How does a binder hold a surface where greasy and charged patches sit side by side? The site on the NlpE-like protein from Roseateles poses that problem. Its strands present aromatic and aliphatic side chains beside acids and arginines, and nearby loops add more charge. A binder must cover the first kind and pair with the second, because a charge buried without a partner is costly.

The structures and the binding outcomes in every round below are computed predictions, not laboratory measurements.

The target's sequence: MRRPLLLNWALALCYSCSLLACAQAPGALAALPQIQSITLERDCFGCSRGSRLQLQSDGLLTLTLSGKARHGTVDQVSQGRLAAGDFERLCRLLQEQGFFALPERIADADLQDGAWTLITVSGPNLDKQVFRRSEQAPAALQKIEAALDELQAKLPAQPR

The starting nanobody, the first baseline: QVQLVESGGGLVQAGGSLKVSCAASGRTSSRYRFAWFRQAPGKEREFVSGIIWPDVIYYADSVKGRFTISRDNTKNTVSLQMDSLKPEDTAVYYCAAVKNNPLNIERLEKMDYWGQGTQVTVSS

This is the structural model for those sequences.
Amino acid sequence: MRRPLLLNWALALCYSCSLLACAQAPGALAALPQIQSITLERDCFGCSRGSRLQLQSDGLLTLTLSGKARHGTVDQVSQGRLAAGDFERLCRLLQEQGFFALPERIADADLQDGAWTLITVSGPNLDKQVFRRSEQAPAALQKIEAALDELQAKLPAQPR
Amino acid sequence: QVQLVESGGGLVQAGGSLKVSCAASGRTSSRYRFAWFRQAPGKEREFVSGIIWPDVIYYADSVKGRFTISRDNTKNTVSLQMDSLKPEDTAVYYCAAVKNNPLNIERLEKMDYWGQGTQVTVSS
Repeated sequence: MRRPLLLNWALALCYSCSLLACAQAPGALAALPQIQSITLERDCFGCSRGSRLQLQSDGLLTLTLSGKARHGTVDQVSQGRLAAGDFERLCRLLQEQGFFALPERIADADLQDGAWTLITVSGPNLDKQVFRRSEQAPAALQKIEAALDELQAKLPAQPR
Repeated sequence: QVQLVESGGGLVQAGGSLKVSCAASGRTSSRYRFAWFRQAPGKEREFVSGIIWPDVIYYADSVKGRFTISRDNTKNTVSLQMDSLKPEDTAVYYCAAVKNNPLNIERLEKMDYWGQGTQVTVSS
């Protein structure tokens, strides 16, 4: 084929595949390390349960609610599947929000017993955590946490 | 994969102080969460203290204000400073570790690794 337009389309499709593939695409997103797991953990001293939401690159979504004896609560686990493309969109969101440049610890000095979050992003050559115990989250974390909350809400409601 | 070795146990008089330490070796990382448990003769093993992050520390009510847990990632050690010791603190003290499990580190059934224990005896 002599037309440079078809060559341009082939290059565009190659770039599009690179942008859609979270862990394996070459190009600008290939500078992003392969992501296999994204985990959001939350707890507070007065909370009846701690929570752990784990997303895996194979599409598994797991919510673990850890019971606490002092509150009379038991563990609960629910699992589901991510919709096609949800994991890759979340990986792109992490990159767009500059997650990997955030400090590992964001804490208010005066917030001793406050609620906290821990976001862990892991892969074969990647191991990044961001801990937060602050009244205000950075805008990047607000957007990332909101996206994770939307995915968690797709799981079946948990018994009391 | 991870080995935990406690040290620093011994005999001390009531009102005294003692420091126990837990050395972690093998395939360790900053991602491990550590806890101290203890078991008195004829009793079930009970939670004493745990550490998730330098700023996220838990104590059992019976030891709060008297015991201080700390972690040194450069030496891969977790320590428990025990002050104002009482005869009821007499027990074998165990170090335990967990990776990638639920948050609540006071649950002994959630621990992946255990040390051999170190005896602490508090005389009247």

What does the nanobody bring? Residues are counted straight along each chain. In CDR2, W53 and V56 cover the target's W116, L118 and F131, while D55 pairs with its R105. In CDR1, R31 pairs with the target's D127. In CDR3, L103 packs near the target's E41 and W116, and E106, R107 and K110 meet charged partners.

## Round 1: D55, L103 and K110

What happens if the CDR2 acid becomes aromatic, D55→W, alongside L103→Y and K110→H in CDR3? The calculation finds the trio essentially neutral, so the baseline stays. D55's salt bridge with the target's R105 disappears, but W55 packs on R105, L118 and F131, and the backbone H-bond to R133 survives. Y103 touches less than L103 did, and H110 swaps a salt bridge with D75 for an H-bond. Perhaps the new aromatic surface offsets the lost charge pairing.

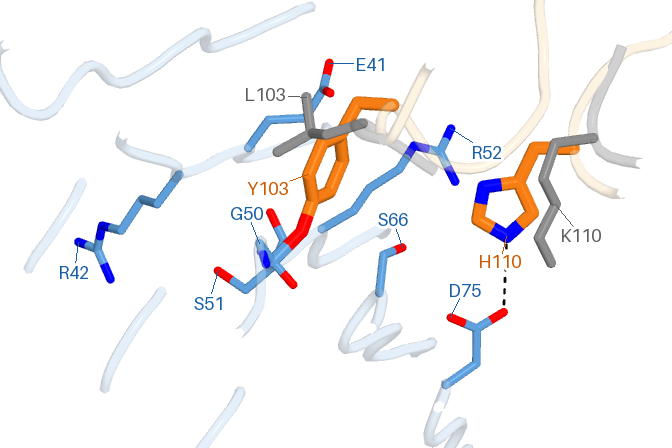
L103→Y and K110→H in the binder, near the target's E41, R52, S66 and D75, with old side chains gray, new ones orange and target residues blue. These views use one predicted model apiece and draw its polar contacts as dashes; the text goes by what most predictions agree on, which may be fewer bonds.

## Round 2: D55 and N104

Can D55 lose its charge but keep its shape, as D55→N, while N104→Q lengthens a CDR3 side chain? The pair is predicted to weaken binding greatly, and the baseline stays. D55 had paired with the target's R105; N104 had only grazed S66. The new model settles on no reliable arrangement, so no new contacts can be read. A likely factor is that N55 has neither the charge to pair with R105 nor the broad surface of W55, though N104→Q may contribute.

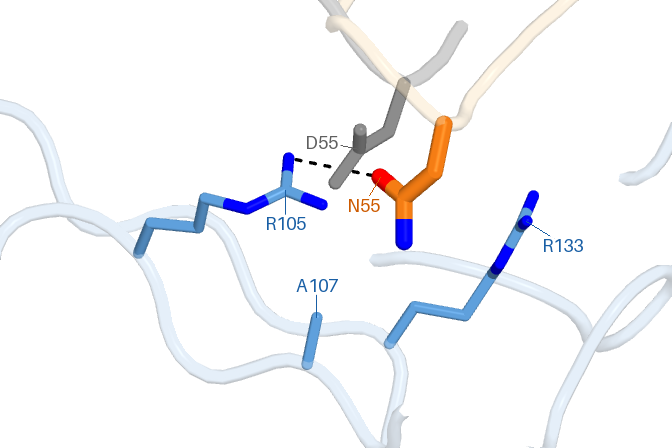
D55→N in the binder, near the target's R105, A107 and R133.

## Round 3: W53, Y58 and L103

What if two large CDR2 side chains change, W53→G and Y58→E, and L103→A trims CDR3? The complex is predicted to be strongly destabilized, leaving the baseline in place. W53 had covered the target's L118 and F131, and L103 had packed on E41, D43, G50, S51 and W116. Y58 had made only light contact with D43 and W116. The likeliest common thread is lost nonpolar surface, but the three effects cannot be separated.

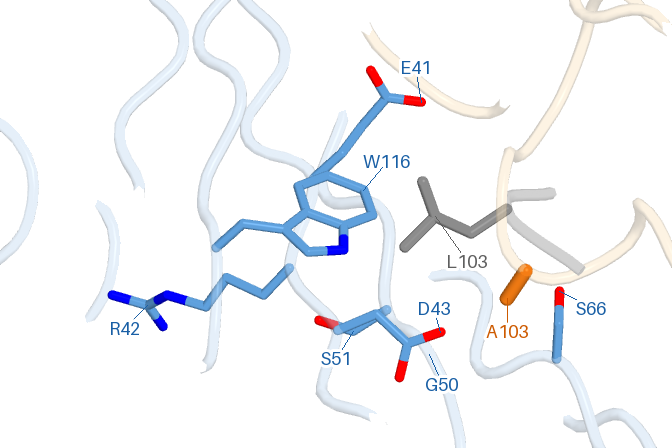
L103→A in the binder, near the target's E41, D43, G50, S51 and W116.

## Round 4: I52 and Y58

Does CDR2 tolerate a subtler pair, I52→L and Y58→T? It is computed to be unfavorable, by a plain margin, and the baseline holds. Both original residues only brush the target, I52 at W116 and Y58 at D43 and W116. T58 is smaller and lacks the aromatic ring, which may matter, but such light contacts don't account for the result by themselves.

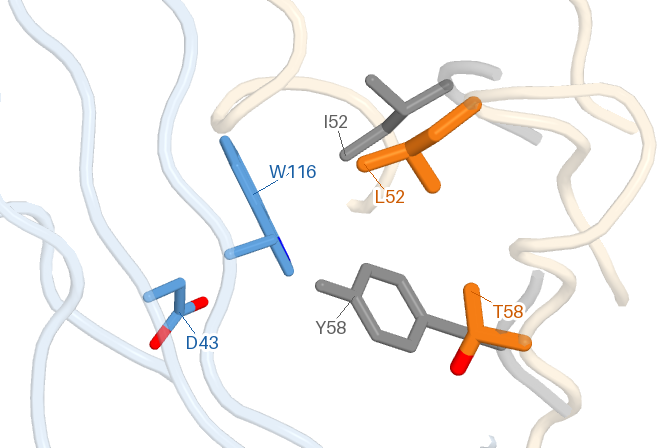
I52→L and Y58→T in the binder, near the target's D43 and W116.

## Round 5: V56, N100 and E106

What do one added methylene, V56→I in CDR2, one new charge, N100→D in CDR3, and one shortened acid, E106→D, do together? The set is predicted to bind better and becomes the new baseline. I56 still packs on the target's W116 and F131, and D100 stays close to R52. D106 gives up E106's salt bridge with R70, yet R31 now also reaches T120 and D55 reaches F131. An acid near R52 is a plausible help, but this round cannot assign the credit.

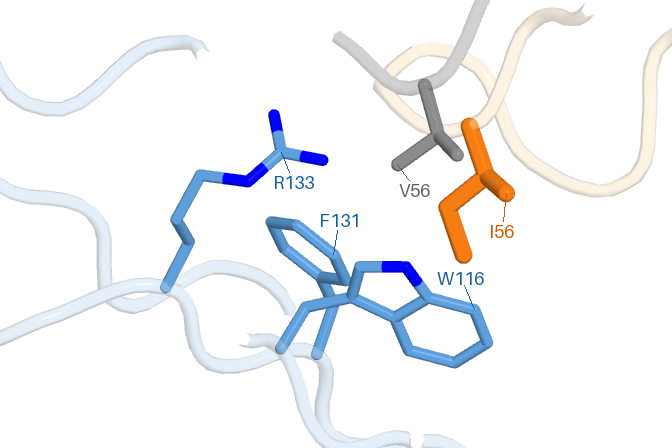
V56→I in the binder, near the target's W116, F131 and R133.

## Round 6: R33, I56 and N104

Can the baseline spare R33's charge and I56's bulk, with R33→T, I56→A and N104→Q combined? This combination is strongly disfavored by the calculation, so nothing is carried forward. R33, in CDR1, loses its salt bridge with the target's E41. A56 still packs on W116 and F131, but Q104 drops N104's H-bond to the backbone of G67. New contacts from P54 and Y58 don't compensate. Leaving E41 without its charged partner is one likely cost.

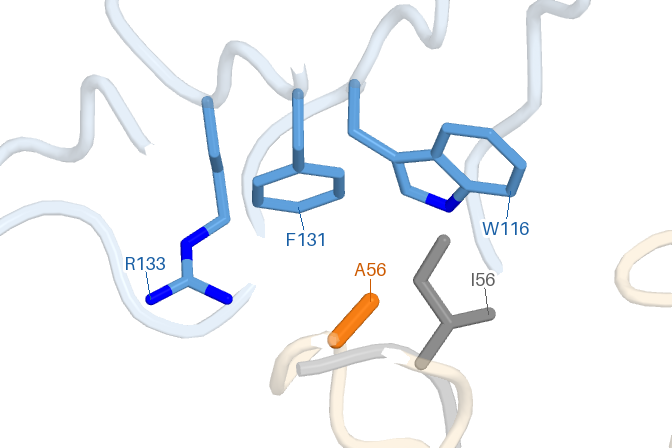
I56→A in the binder, near the target's W116, F131 and R133.

## Round 7: W53 and I56

Can CDR2 trade its shapes, with W53→L shrinking one residue and I56→F enlarging another? Binding is predicted to be much worse, and the baseline is unchanged. W53 had spanned the target's L118, Q129 and F131, while I56 had covered W116 and F131. The model offers no dependable placement for either replacement. L53 probably covers less than the broad indole did, though F56 may share the blame.

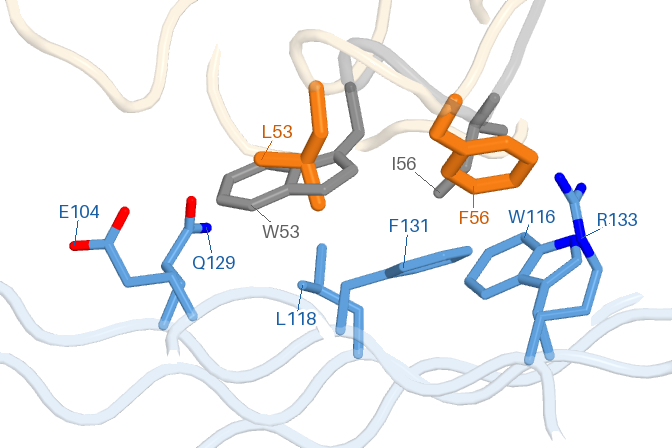
W53→L and I56→F in the binder, near the target's W116, L118, Q129 and F131.

## Round 8: R33, D55 and L103

Would a less charged surface suit the site, through R33→Y, D55→I and L103→F? The trio is predicted to weaken binding severely; the baseline remains. Two salt bridges are at stake, R33 with the target's E41 and D55 with its R105. The simplest inference is that neither Y33 nor I55 can replace those charge pairs. What F103 does is unclear, since the modelled interface is too uncertain to read.

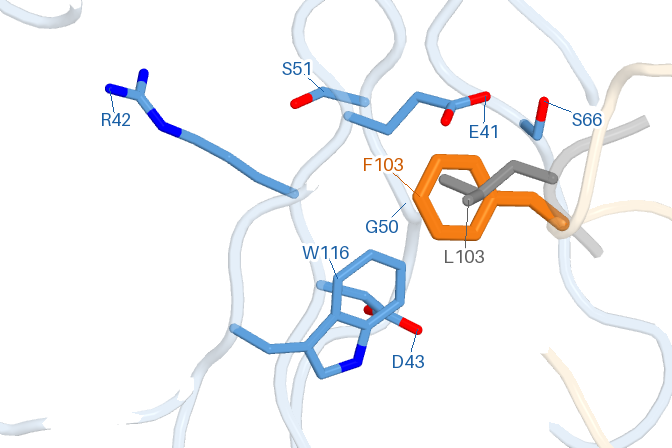
L103→F in the binder, near the target's E41, G50, S51 and W116.

## Round 9: R31, Y58 and L103

What follows from reversing a CDR1 charge, R31→E, while Y58→F removes a hydroxyl and L103→G removes a whole side chain? The complex is predicted to be heavily destabilized, and the baseline stands. R31 had paired with the target's D127, where E31 would set acid against acid. G103 also gives up the packing on E41, G50, S51 and W116. That repulsion is a sound suspect, but not an isolated one.

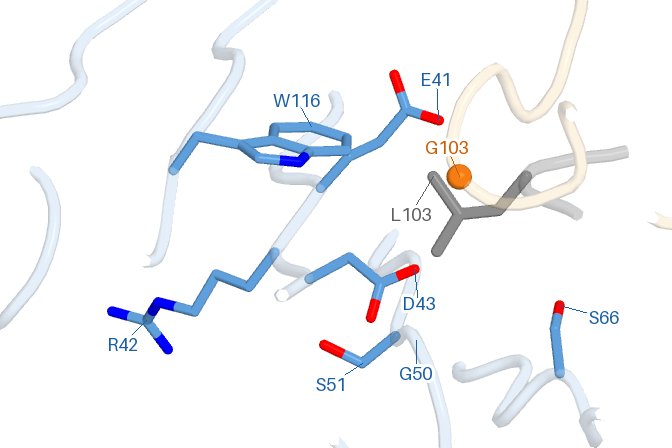
L103→G in the binder, near the target's E41, G50, S51 and W116.

## Round 10: D100

What does one CDR3 acid contribute, tested alone as D100→S? The mutation is computed to be highly unfavorable, and D100 stays. D100 only lightly touches the target's R52, S100 has no steady contact, and W53 loses its packing on L118. Losing a negative charge near R52 is the likely reason, even without a formal salt bridge.

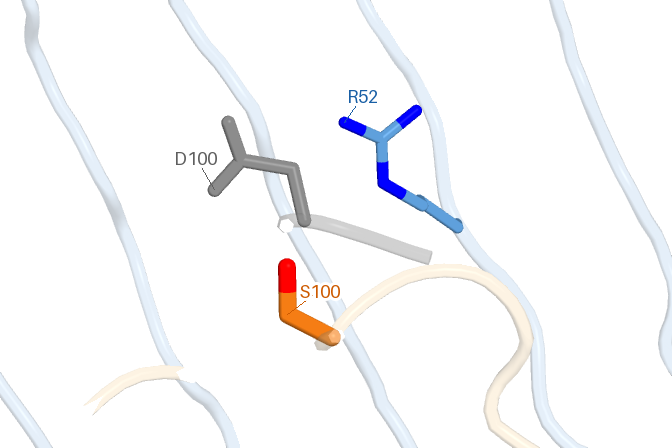
D100→S in the binder, near the target's R52.

## Round 11: I56

Does the branching of a side chain matter when its size doesn't change, as in I56→L? The calculation disfavors it plainly, and I56 is kept. L56 still packs on the target's W116 and F131, so the direct contacts explain little. Around it, R33 loses its salt bridge with E41 and W53 its packing on Q129, while P102 gains contacts with E41 and W116. The different shape of L56 may disturb its surroundings.

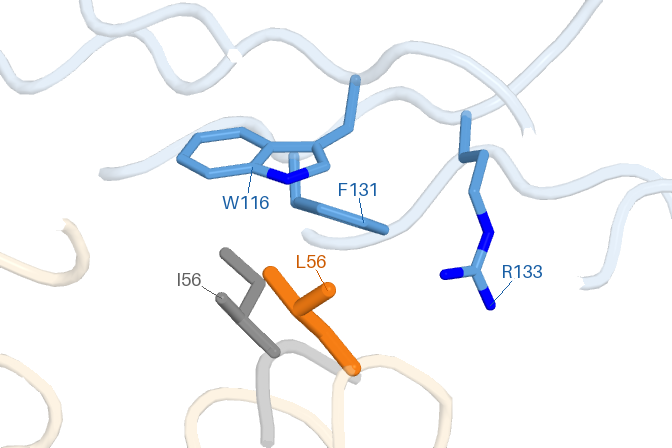
I56→L in the binder, near the target's W116, F131 and R133.

## Round 12: P102 and N104

What if two CDR3 positions turn to branched aliphatics, P102→V and N104→I? Together they are predicted to strengthen binding by a large margin, giving a new baseline. V102, like P102, has no steady contact. I104 trades N104's H-bond to the backbone of G67 for packing on the target's G50, S66 and K68. I52 now packs on W116, and I56 reaches L118. Added nonpolar contact is the likely gain, although the two mutations are never separated.

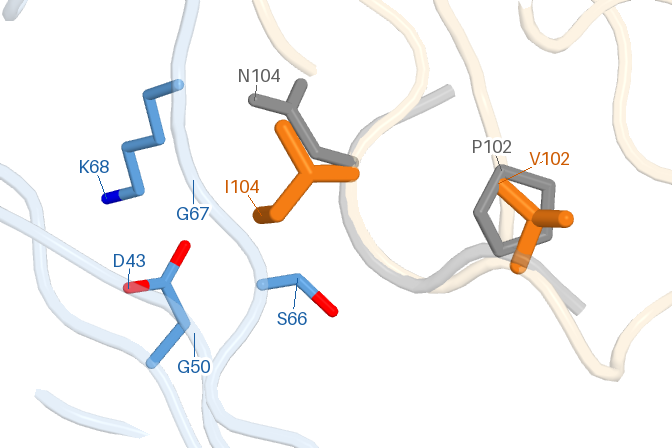
P102→V and N104→I in the binder, near the target's G50, S66, G67 and K68.

## Round 13: I56 and D106

Could a positive charge replace I56, as I56→R, while D106→G strips a CDR3 side chain? The prediction is far weaker binding, and both originals stay. I56 had packed on the target's W116, L118 and F131. D106 had packed on K68 and A69 and H-bonded to the backbone of A69 and R70. R56 probably puts a charge where the surface is greasy, while G106 has no side chain to make those H-bonds.

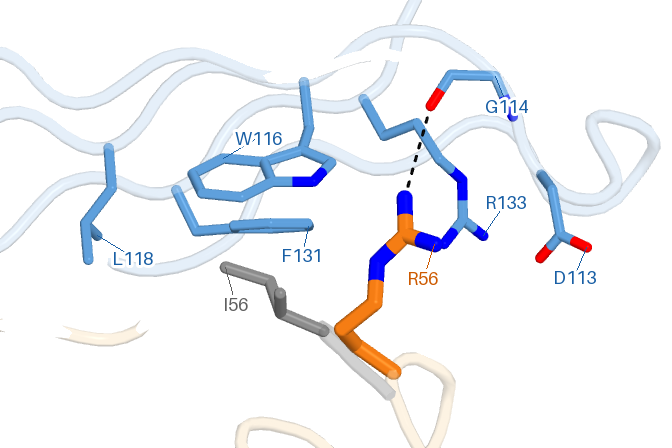
I56→R in the binder, near the target's W116, L118, F131 and R133.

## Round 14: M111

What does M111→L do, at a CDR3 position that doesn't touch the target? It is predicted to stabilize the complex, by a plain margin, and L111 joins the baseline. Neither side chain has a steady target contact. Nearby, R107 exchanges its salt bridge with the target's D75 for an H-bond to the backbone of T73, and D106 loses its H-bond to the backbone of R70. These shifts don't explain the gain; an effect within the loop is possible.

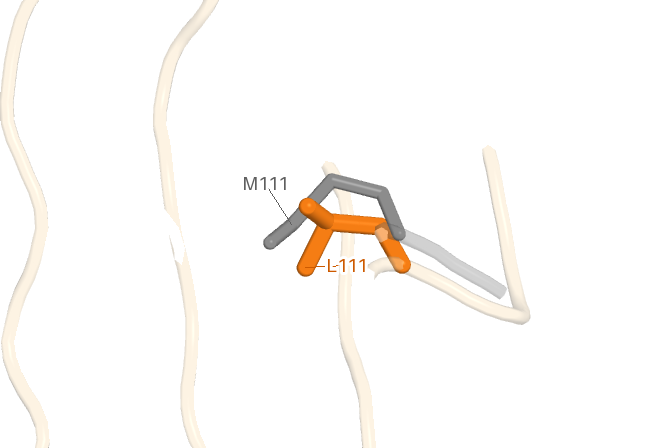
M111→L in the binder, with no target residue close enough to be drawn.

## Round 15: I56, N101 and L103

Is there room for three aromatics, I56→F, N101→Y and L103→F? The set is predicted to bind far worse, and the baseline is retained. I56 and L103 had both packed on the target's W116, among other contacts, while N101 had only grazed R52. Extra bulk in an already packed area is a reasonable suspicion, but no trustworthy arrangement emerges to confirm it.

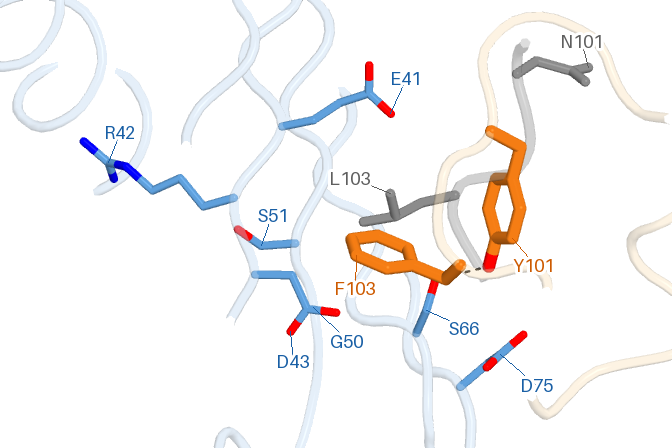
N101→Y and L103→F in the binder, near the target's E41, G50, S51 and S66.

## Round 16: R33

What does R33 contribute by itself, when R33→F is the only mutation? Much, by this calculation: the complex is predicted to be strongly destabilized, and R33 stays. R33 forms a salt bridge with the target's E41. F33 cannot, and its ring probably leaves that acid unpaired.

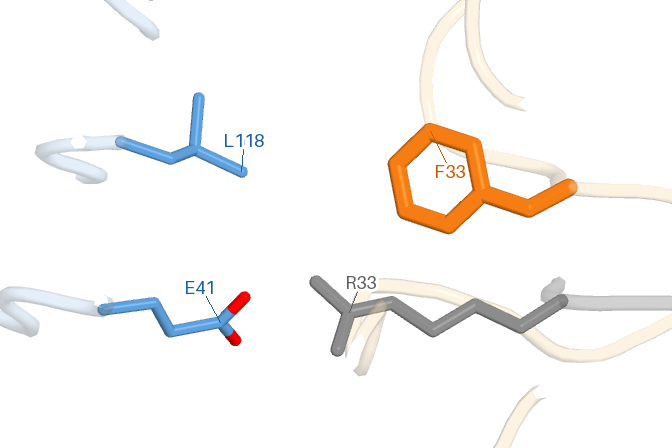
R33→F in the binder, near the target's E41 and L118.

## Round 17: R31, R107 and K110

Can three basic residues be softened, with R31→N in CDR1 and R107→K and K110→Y in CDR3? The trio is computed to be very unfavorable, so the baseline is unchanged. R31 had paired with the target's D127 and K110 with its D75, while R107 had packed on A69 and H-bonded to the backbone of T73. N31 and Y110 lack the positive charge those acids favor; K107 keeps it, so its part is uncertain.

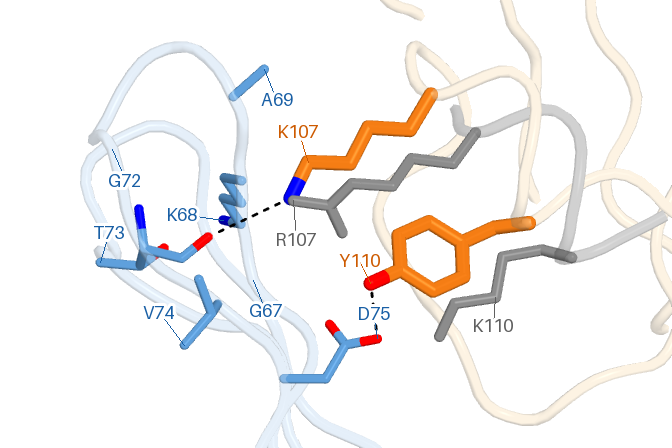
R107→K and K110→Y in the binder, near the target's K68, A69, T73 and D75.

## The design that comes out ahead

Which design is the overall best? It is the baseline set in round 14, predicted to bind far better than the start, with V56→I, N100→D, P102→V, N104→I, E106→D and M111→L.

The final sequence: QVQLVESGGGLVQAGGSLKVSCAASGRTSSRYRFAWFRQAPGKEREFVSGIIWPDIIYYADSVKGRFTISRDNTKNTVSLQMDSLKPEDTAVYYCAAVKDNVLIIDRLEKLDYWGQGTQVTVSS

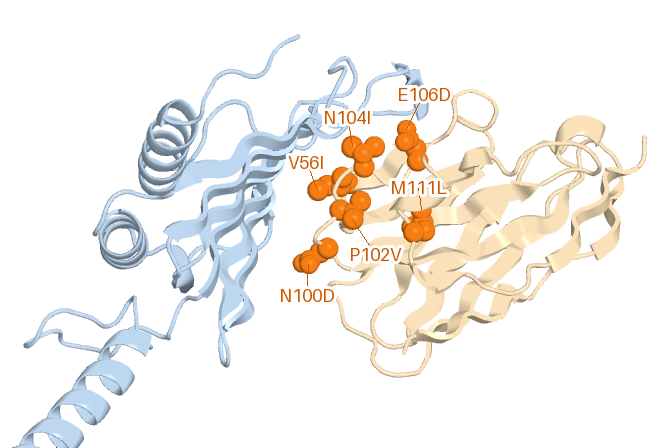
The whole final complex, with the target pale blue, the binder pale orange and the side chains that differ from the start shown as orange spheres.

## What this target wants

What should a binder bring here? The predictions favor nonpolar packing combined with matched charges. At 56, I is the best-supported choice: L alone is worse, and A, F and R all appear in losing sets. W53 covers L118, Q129 and F131, and both smaller replacements fail in company. L103 suits the area around E41 and W116; Y is tolerated in a neutral set, while A, G and F occur only in poor ones. I104 looks useful over S66 and K68, though it arrived with V102.

Which charges matter? The clearest are R33, facing E41, and D100, near R52, since each fails badly when replaced alone. An acid at 55 suits R105, although W55 passes in a neutral set. Basic residues at 31 and 110 fit D127 and D75, on less isolated evidence.

What is best avoided? The predictions disfavor stripping charge from R33 or D100 and, more tentatively, putting charge at 56 or cutting W53 down. L111 is a reminder that a residue away from the target can also shift the prediction.